Side-chain replacements in a minibinder against a BON domain protein

The target is a BON domain-containing protein from unclassified Elusimicrobiota, or possibly one domain of it. The site is a helical surface where a tryptophan and several valines lie among basic and amide side chains.

Target sequence: MVDFSRKMDWQINNNVKVELVKRWINVQKLSISSIKGNVEIKGEIEFTGKLAQDKDRTAILNFLKMTDLALRGISNVRSVKWNITGWQRVGNRWIQTTEGQKKEAQQKETVKEQEHGGE

Starting 90-residue minibinder: SEELEEEFREYMEWMLRKLRRQLKELRKAPKNKRRIRRKFFDLLAELEVMREFVEEYEDYDGLEELIDEVDELIREARRLQRRFERRASQ

The two are predicted to dock like this:
């Protein structure tokens, strides 16, 4: 097994952040770490480009899928784990969580609880 | 530790030299290509991330000069990008 260096994890962290910035994601709302190539992204995902205007759920889900694939393609990345508010990757798909659906409903002044979006 | 701070500084200085070379190459680039516009976008994204990264380590000694260098490089890249866009429209 190749020994991971601190500089390699710094490089991975920077490359992940660059990829997110290039995809119009506000990295200031995220906590991004890399430990021996295992990346974890926590926090609130906030878009700074066109998606901030549209807020289309389907477009966001597809965007998250493509972003996740891009991050997994970064050199020396072994895994990518997401722990972000309102969205979750389940296998090969992305879903909006029950908490995310509830927050969206509250913003529309509608109180409607939907069951957990399992897949 | 002093060793970790020195490693971080060496990494940041290496990154700065890399990005300066990229900007120098863009200064010489042919006008009006979409590829060149994308390269400016990519360079500015890397500089922005570098700026944030050095701020995460602001407690380390001697980083003020690196921050200033990153900020100056950002300004230079944006000035050159604007000049490139003017030429491309001619």
């Amino acid at each position: 097994m190749v020994d991971f260096s601190r500089k390699m994890d710094w490089q991975i962290n920077n490359n992940v952040k660059v990829e997110l910035v290039k995809r119009w994601i506000n990295v200031q709302k995220l906590s991004i770490s890399s430990i021996k190539g295992n990346v974890e992204i926590k926090g609130e995902i906030e878009f700074t480009g066109k998606l901030a205007q549209d807020k289309d759920r389907t477009a966001i889900l597809n965007f998250l899928k493509m972003t996740d694939l891009a991050l997994r393609g970064i050199s020396n990345v072994r895994s990518v784990k997401w722990n972000i508010t309102g969205w979750q990757r389940v296998g090969n798909r992305w879903i909006q969580t029950t908490e995310g659906q509830k927050k969206e409903a509250q913003q529309k002044e509608t109180v409607k609880e939907q069951e957990h979006g399992g897949e | 530790s002093e060793e970790l701070e020195e490693e971080f500084r060496e990494y940041m200085e290496w990154m700065l030299r890399k990005l300066r070379r990229q900007l120098k190459e863009l200064r010489k680039a042919p006008k009006n290509k979409r590829r060149i516009r994308r390269k400016f976008f990519d360079l500015l994204a890397e500089l922005e991330v570098m700026r944030e990264f050095v701020e995460e380590y602001e407690d380390y000694d001697g980083l003020e000069e690196l921050i200033d260098e990153v900020d100056e490089l950002i300004r230079e890249a944006r000035r050159l990008q604007r000049r490139f866009e003017r030429r491309a429209s001619q």

All structures and binding effects here are computed and would need confirming by experiment. Residues belong to the binder unless labelled as the target's. At the start, the binder's first helix lies against target Arg6, Lys7, Trp10 and Gln11, while its second spans the surface from target Trp10 to Gln28. Each variant is made from the baseline, the best design so far, and its replacements carry forward only if it scores above that baseline.

With aspartate in place of Glu52, on the second helix, predicted binding is reduced. Glu52 hydrogen-bonds to target Gln28. Aspartate keeps the charge but is one carbon shorter and may not reach, although the variant cannot be placed reliably enough to confirm this.

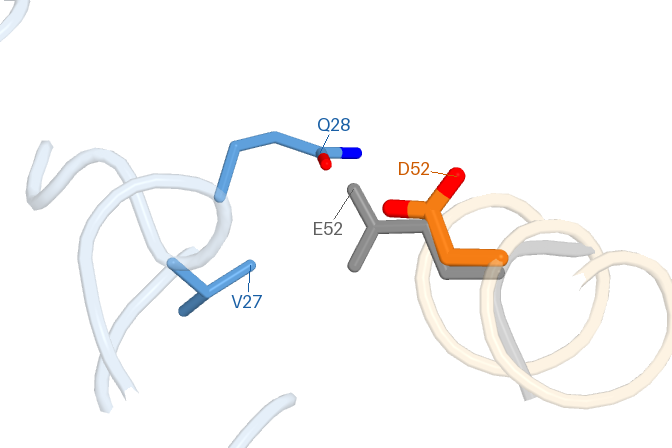
Aspartate (orange) in place of Glu52 (gray), overlaid on the baseline pose beside target Val27 and Gln28 (blue). Dashes in these pictures mark polar contacts in a single prediction; the text follows the consensus of the predictions, so the two can differ.

Phenylalanine in place of Tyr11, on the first helix, is predicted to improve binding and enters the baseline. The ring still rests against target Trp10 and Gln11 but loses the hydrogen bonds to target Gln11 and Asn14. Meanwhile Val49 gains contact with target Val21, and Phe53 with target Asn13. Removing the hydroxyl may let the helices settle more snugly.

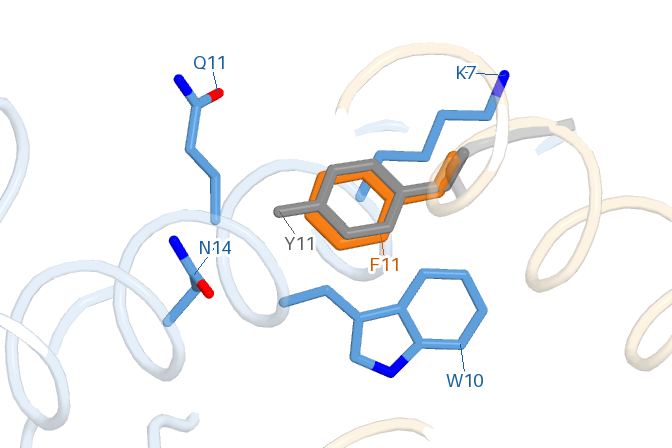
Phenylalanine in place of Tyr11, with target Lys7, Trp10, Gln11 and Asn14.

The variant with tyrosine in place of Leu19 scores below the baseline. This first-helix leucine has no lasting target contact, and tyrosine only grazes target Asn14, while Glu10 gains a salt bridge to target Lys7. These contacts do not explain the loss.

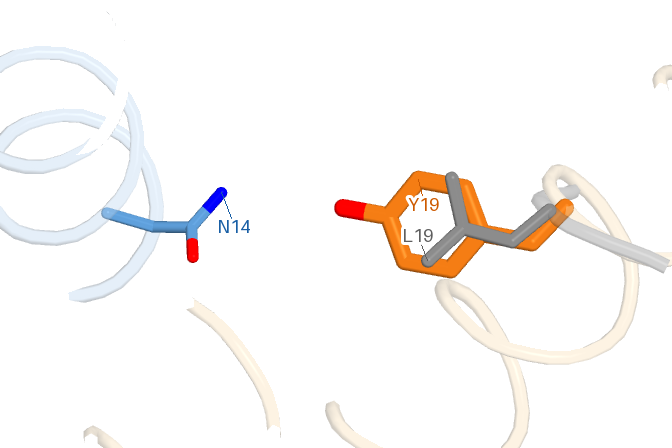
Tyrosine in place of Leu19, near target Asn14.

Tyrosine in place of Phe8, together with glutamate in place of Asp42, is expected to give a much weaker binder. In the baseline, Phe8 lies against target Trp10 and Asp42 forms a salt bridge with target Lys22. No dependable bound arrangement emerges for the variant, and either the added hydroxyl or the longer acid could be responsible.

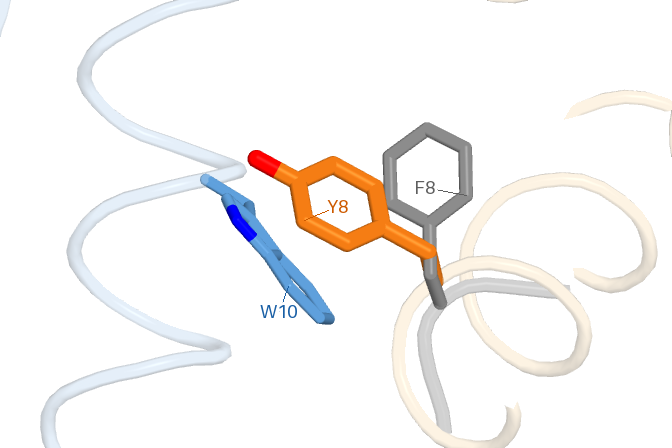
Tyrosine in place of Phe8, overlaid on the baseline pose at target Trp10.

Glutamate in place of Phe8, alone, is predicted to impair binding severely. The binder's placement becomes uncertain, probably because a charged carboxylate is a poor substitute for a nonpolar ring against target Trp10.

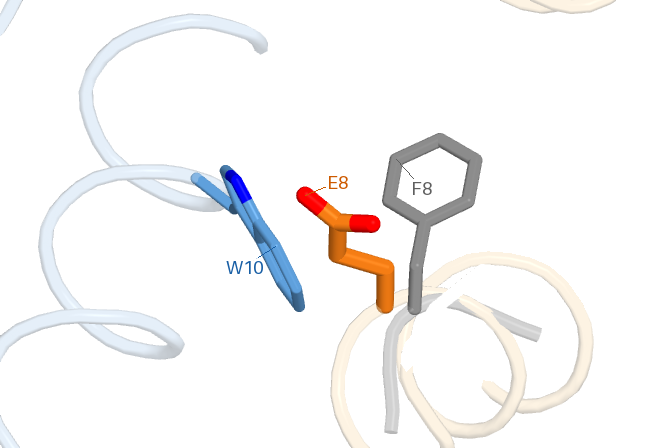
Glutamate in place of Phe8, overlaid on the baseline pose at target Trp10.

A variant combining arginine in place of Leu4, lysine in place of Glu7, aspartate in place of Phe11 and tyrosine in place of Phe41 scores far below the baseline. It has no reliable pose. Leu4, Glu7 and Phe11 all touch target Trp10, Glu7 pairs with target Arg6, and Phe41 meets target Lys22 and Trp24. New charges around target Trp10 are a plausible cause, but no replacement is isolated.

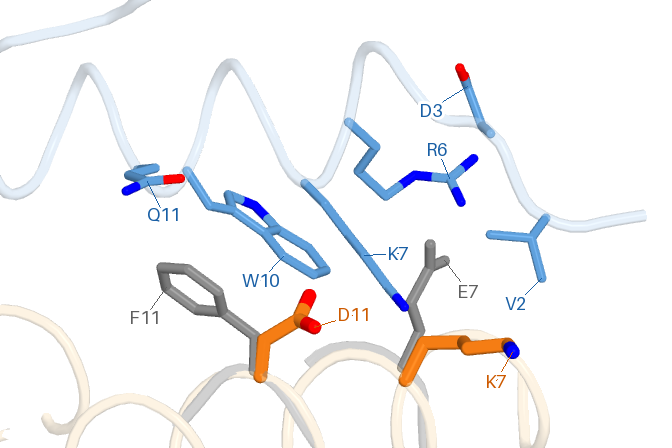
Aspartate in place of Phe11 and lysine in place of Glu7, overlaid on the baseline pose near target Arg6, Lys7, Trp10 and Gln11.

With phenylalanine in place of Leu4, lysine in place of both Glu7 and Glu46, and glutamine in place of Glu56, predicted binding is essentially unchanged. The pose, however, differs. Positions 4 and 7 leave target Arg6 and Trp10 for the area around target Trp24, position 46 moves from target Val18 to Trp10, and position 56 loses its salt bridge to target Lys17. The tie therefore says little about these replacements in the original pose, and none is kept.

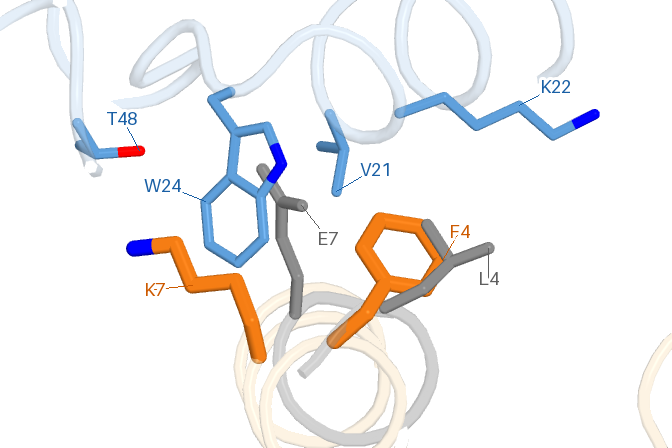
Phenylalanine in place of Leu4 and lysine in place of Glu7, with the old binder overlaid on the new pose near target Val21, Lys22 and Trp24.

Glutamine in place of Leu4, valine in place of Glu46, methionine in place of Glu48 and tyrosine in place of Glu52 together reduce predicted binding. Gln4 keeps contact with target Arg6 but loses target Trp10, and Met48 gives up a faint contact with target Val21. Val46 still meets target Val18, Tyr52 lies against target Val27 and Gln28 without the earlier hydrogen bond, and Trp14 gains target Gln11. Thinner cover of target Trp10 may contribute to the loss.

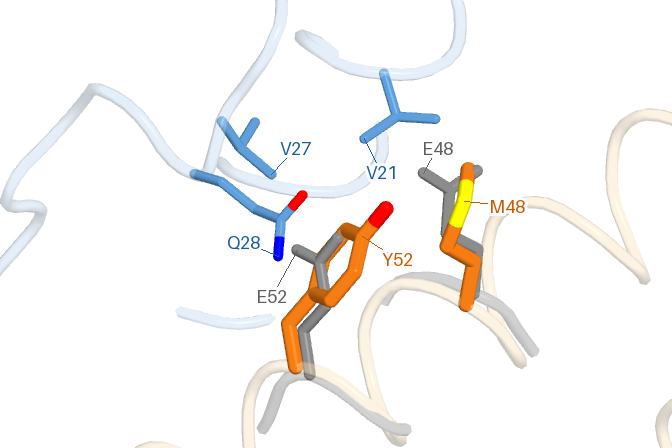
Tyrosine in place of Glu52 and methionine in place of Glu48, with target Val21, Val27 and Gln28.

The variant with isoleucine in place of Ala45 is expected to be a stronger binder and becomes the baseline. From the second helix, alanine only brushes target Val21 and Lys22, whereas isoleucine sits against both and reaches target Val18. Filling this nonpolar space apparently outweighs the packing that Phe41 and Asp42 lose with target Lys22, and Val49 with target Asn14.

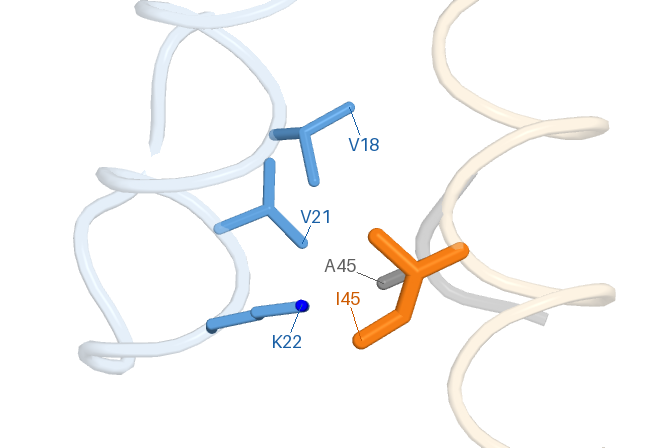
Isoleucine in place of Ala45, with target Val18, Val21 and Lys22.

Isoleucine in place of Glu46, with tryptophan in place of Tyr57, scores far below the baseline. Glu46 contacts target Val18, and Tyr57 hydrogen-bonds to target Trp10. Tryptophan is bulkier and lacks the hydroxyl, but without a trustworthy pose its effect cannot be separated from the isoleucine's.

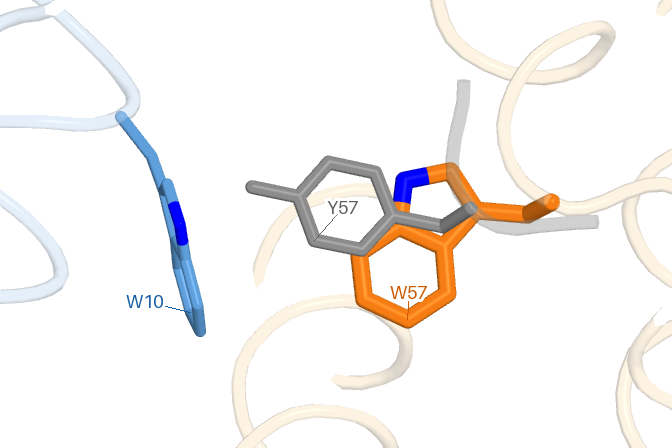
Tryptophan in place of Tyr57, overlaid on the baseline pose at target Trp10.

With glutamine in place of Glu7 and histidine in place of Phe53, predicted binding is greatly reduced. The pair removes the charge facing target Arg6 and puts a smaller, polar ring where Phe53 covers target Trp10, Asn13 and Asn14. Either could explain why no clear binding mode remains.

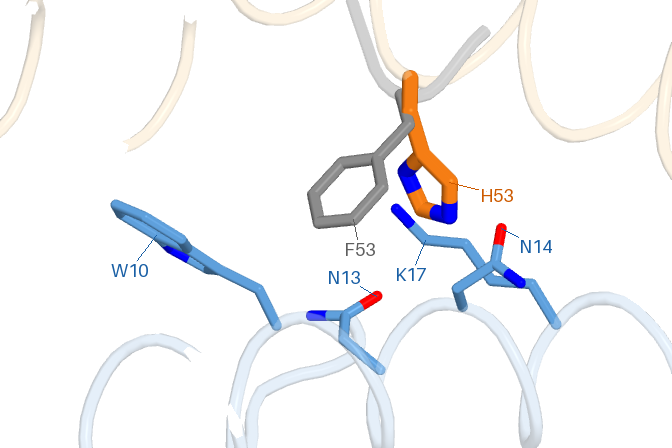
Histidine in place of Phe53, overlaid on the baseline pose with target Trp10, Asn13, Asn14 and Lys17.

Phenylalanine in place of Val49 and tryptophan in place of Phe53 are together predicted to impair binding sharply. Both keep their partners, with Phe49 adding target Val21 and Trp53 a hydrogen bond to target Asn14. Elsewhere Trp14 and Asp42 gain packing, but Ile45 loses target Lys22 and Glu56 its salt bridge to target Lys17. The larger rings may shift the second helix enough to cost more than they add.

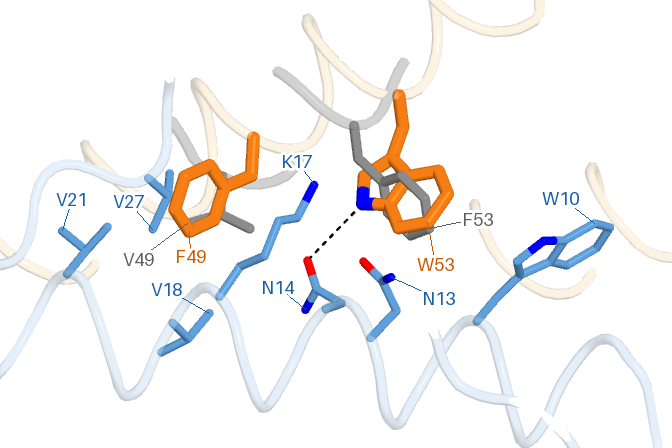
Tryptophan in place of Phe53 and phenylalanine in place of Val49, with target Trp10, Asn14, Lys17, Val18 and Val21.

The variant with glutamate in place of Trp14 and threonine in place of Glu52 scores above the baseline, and both are kept. Glu14 loses the tryptophan's glancing contact with target Gln11, and Thr52 only skims target Gln28, without the hydrogen bond. The contacts do not explain the gain. That bond seems dispensable, so its loss alone is unlikely to explain the earlier aspartate result.

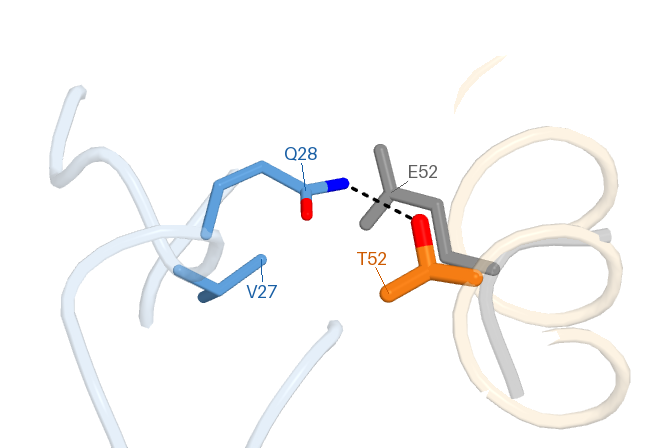
Threonine in place of Glu52, beside target Val27 and Gln28.

Tyrosine in place of Phe8, with phenylalanine in place of Tyr57, is expected to make a far weaker binder. Its position on the target is unresolved. One replacement adds a hydroxyl to a ring touching target Trp10, and the other removes the hydroxyl that bonds to it. Both variants containing Tyr8 fare badly, though neither tests it alone.

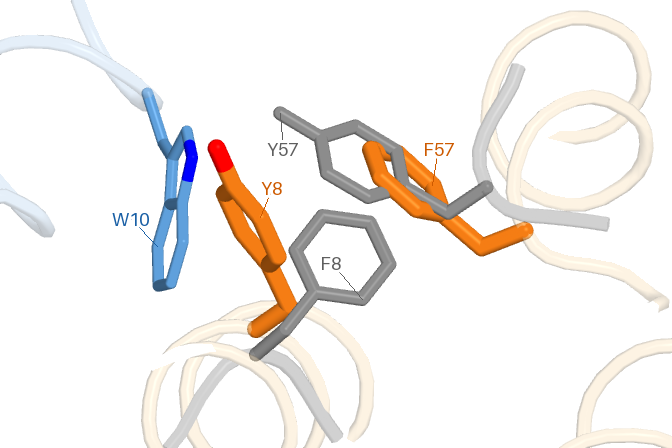
Tyrosine in place of Phe8 and phenylalanine in place of Tyr57, overlaid on the baseline pose at target Trp10.

With arginine in place of Phe11 and glycine in place of Phe53, predicted binding drops steeply. Two rings that contact target Trp10 are gone, and no convincing pose remains. Arginine also brings positive charge near target Lys7, while glycine may loosen the second helix.

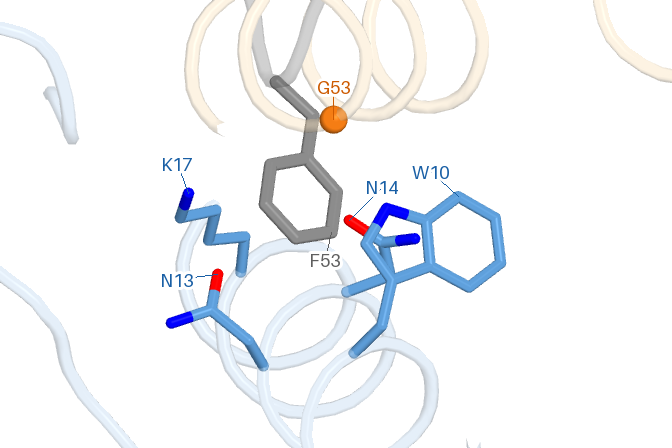
Glycine in place of Phe53, with target Trp10, Asn13, Asn14 and Lys17.

Isoleucine in place of Leu4, histidine in place of Phe41, leucine in place of Thr52 and glutamate in place of Arg83 improve predicted binding, and all enter the baseline. Ile4 retains target Arg6 and Trp10, and Leu52 makes fuller contact with target Gln28. His41 loses the contact with target Trp24, while position 83, on the third helix, has no steady partner before or after. Leucine's packing may help, but the gain belongs to the set.

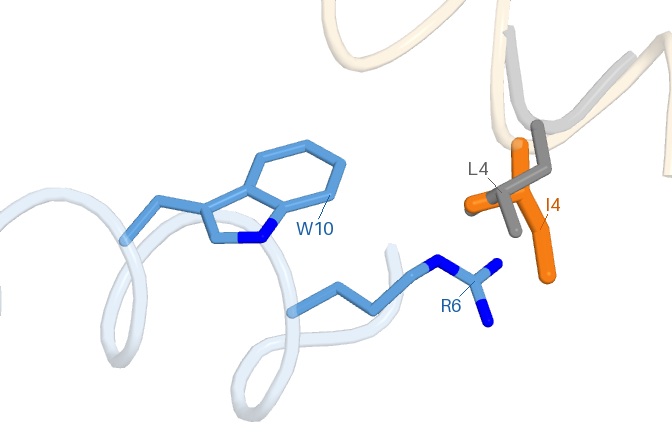
Isoleucine in place of Leu4, with target Arg6 and Trp10.

Histidine in place of Glu48 leaves predicted binding about the same and is not kept. Neither side chain holds a target contact, which fits the neutral result.

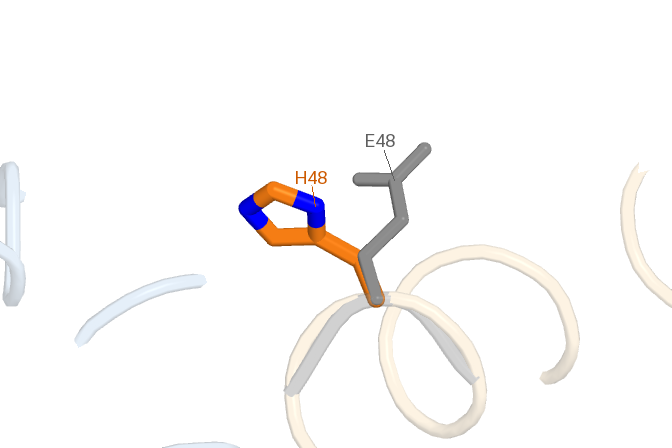
Histidine in place of Glu48, with no target residue close enough to draw.

Methionine in place of Phe8, with alanine in place of Ile45, scores level with the baseline, which stands. Met8 still lies against target Trp10, suggesting that a flexible nonpolar chain can serve there. Ala45 loses target Val18, and Phe53 loses its target contacts. In possible compensation, His41 touches target Trp24 and hydrogen-bonds to the backbone of target Lys22, while Glu48 meets target Val21.

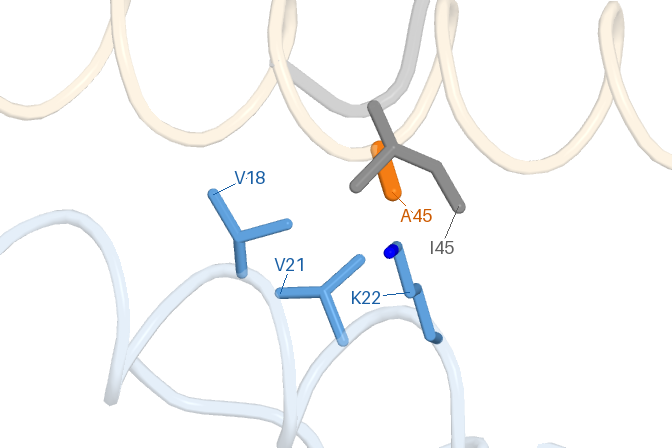
Alanine in place of Ile45, with target Val18, Val21 and Lys22.

The best design carries the replacements Ile4, Phe11, Glu14, His41, Ile45, Leu52 and Glu83. It scores far above the start, and its interface is predicted with confidence.

Final sequence: SEEIEEEFREFMEEMLRKLRRQLKELRKAPKNKRRIRRKFHDLLIELEVMRLFVEEYEDYDGLEELIDEVDELIREARRLQREFERRASQ

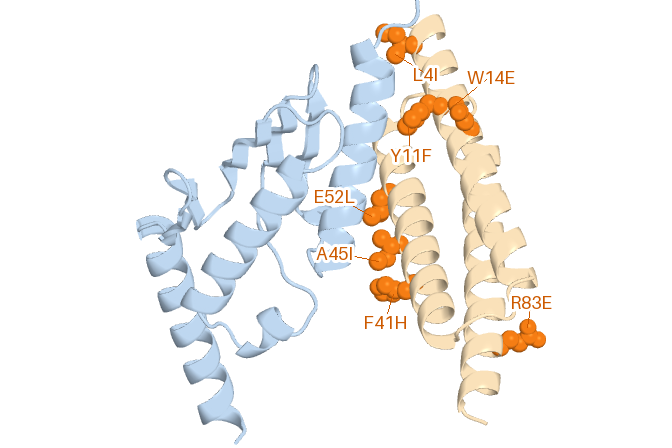
The final complex, with the target pale blue, the binder pale orange and side chains that differ from the start as orange spheres.

The predictions favor a largely nonpolar enclosure for target Trp10: an aliphatic chain at binder position 4, phenylalanines at 8, 11 and 53, and a hydrogen bond from Tyr57. Along target Val18 and Val21 they favor the medium-sized branched chains of Ile45 and Val49. The acids Glu7, Asp42 and Glu56 flank this core, pairing with target Arg6, Lys22 and Lys17 respectively, while position 52 can meet target Gln28 without a hydrogen bond. The predictions disfavor glutamate at 8, tyrosine at 19 and aspartate at 52. On the weaker evidence of combined replacements, they also argue against making the rings around target Trp10 more polar, replacing Tyr57, or enlarging positions 49 and 53 together.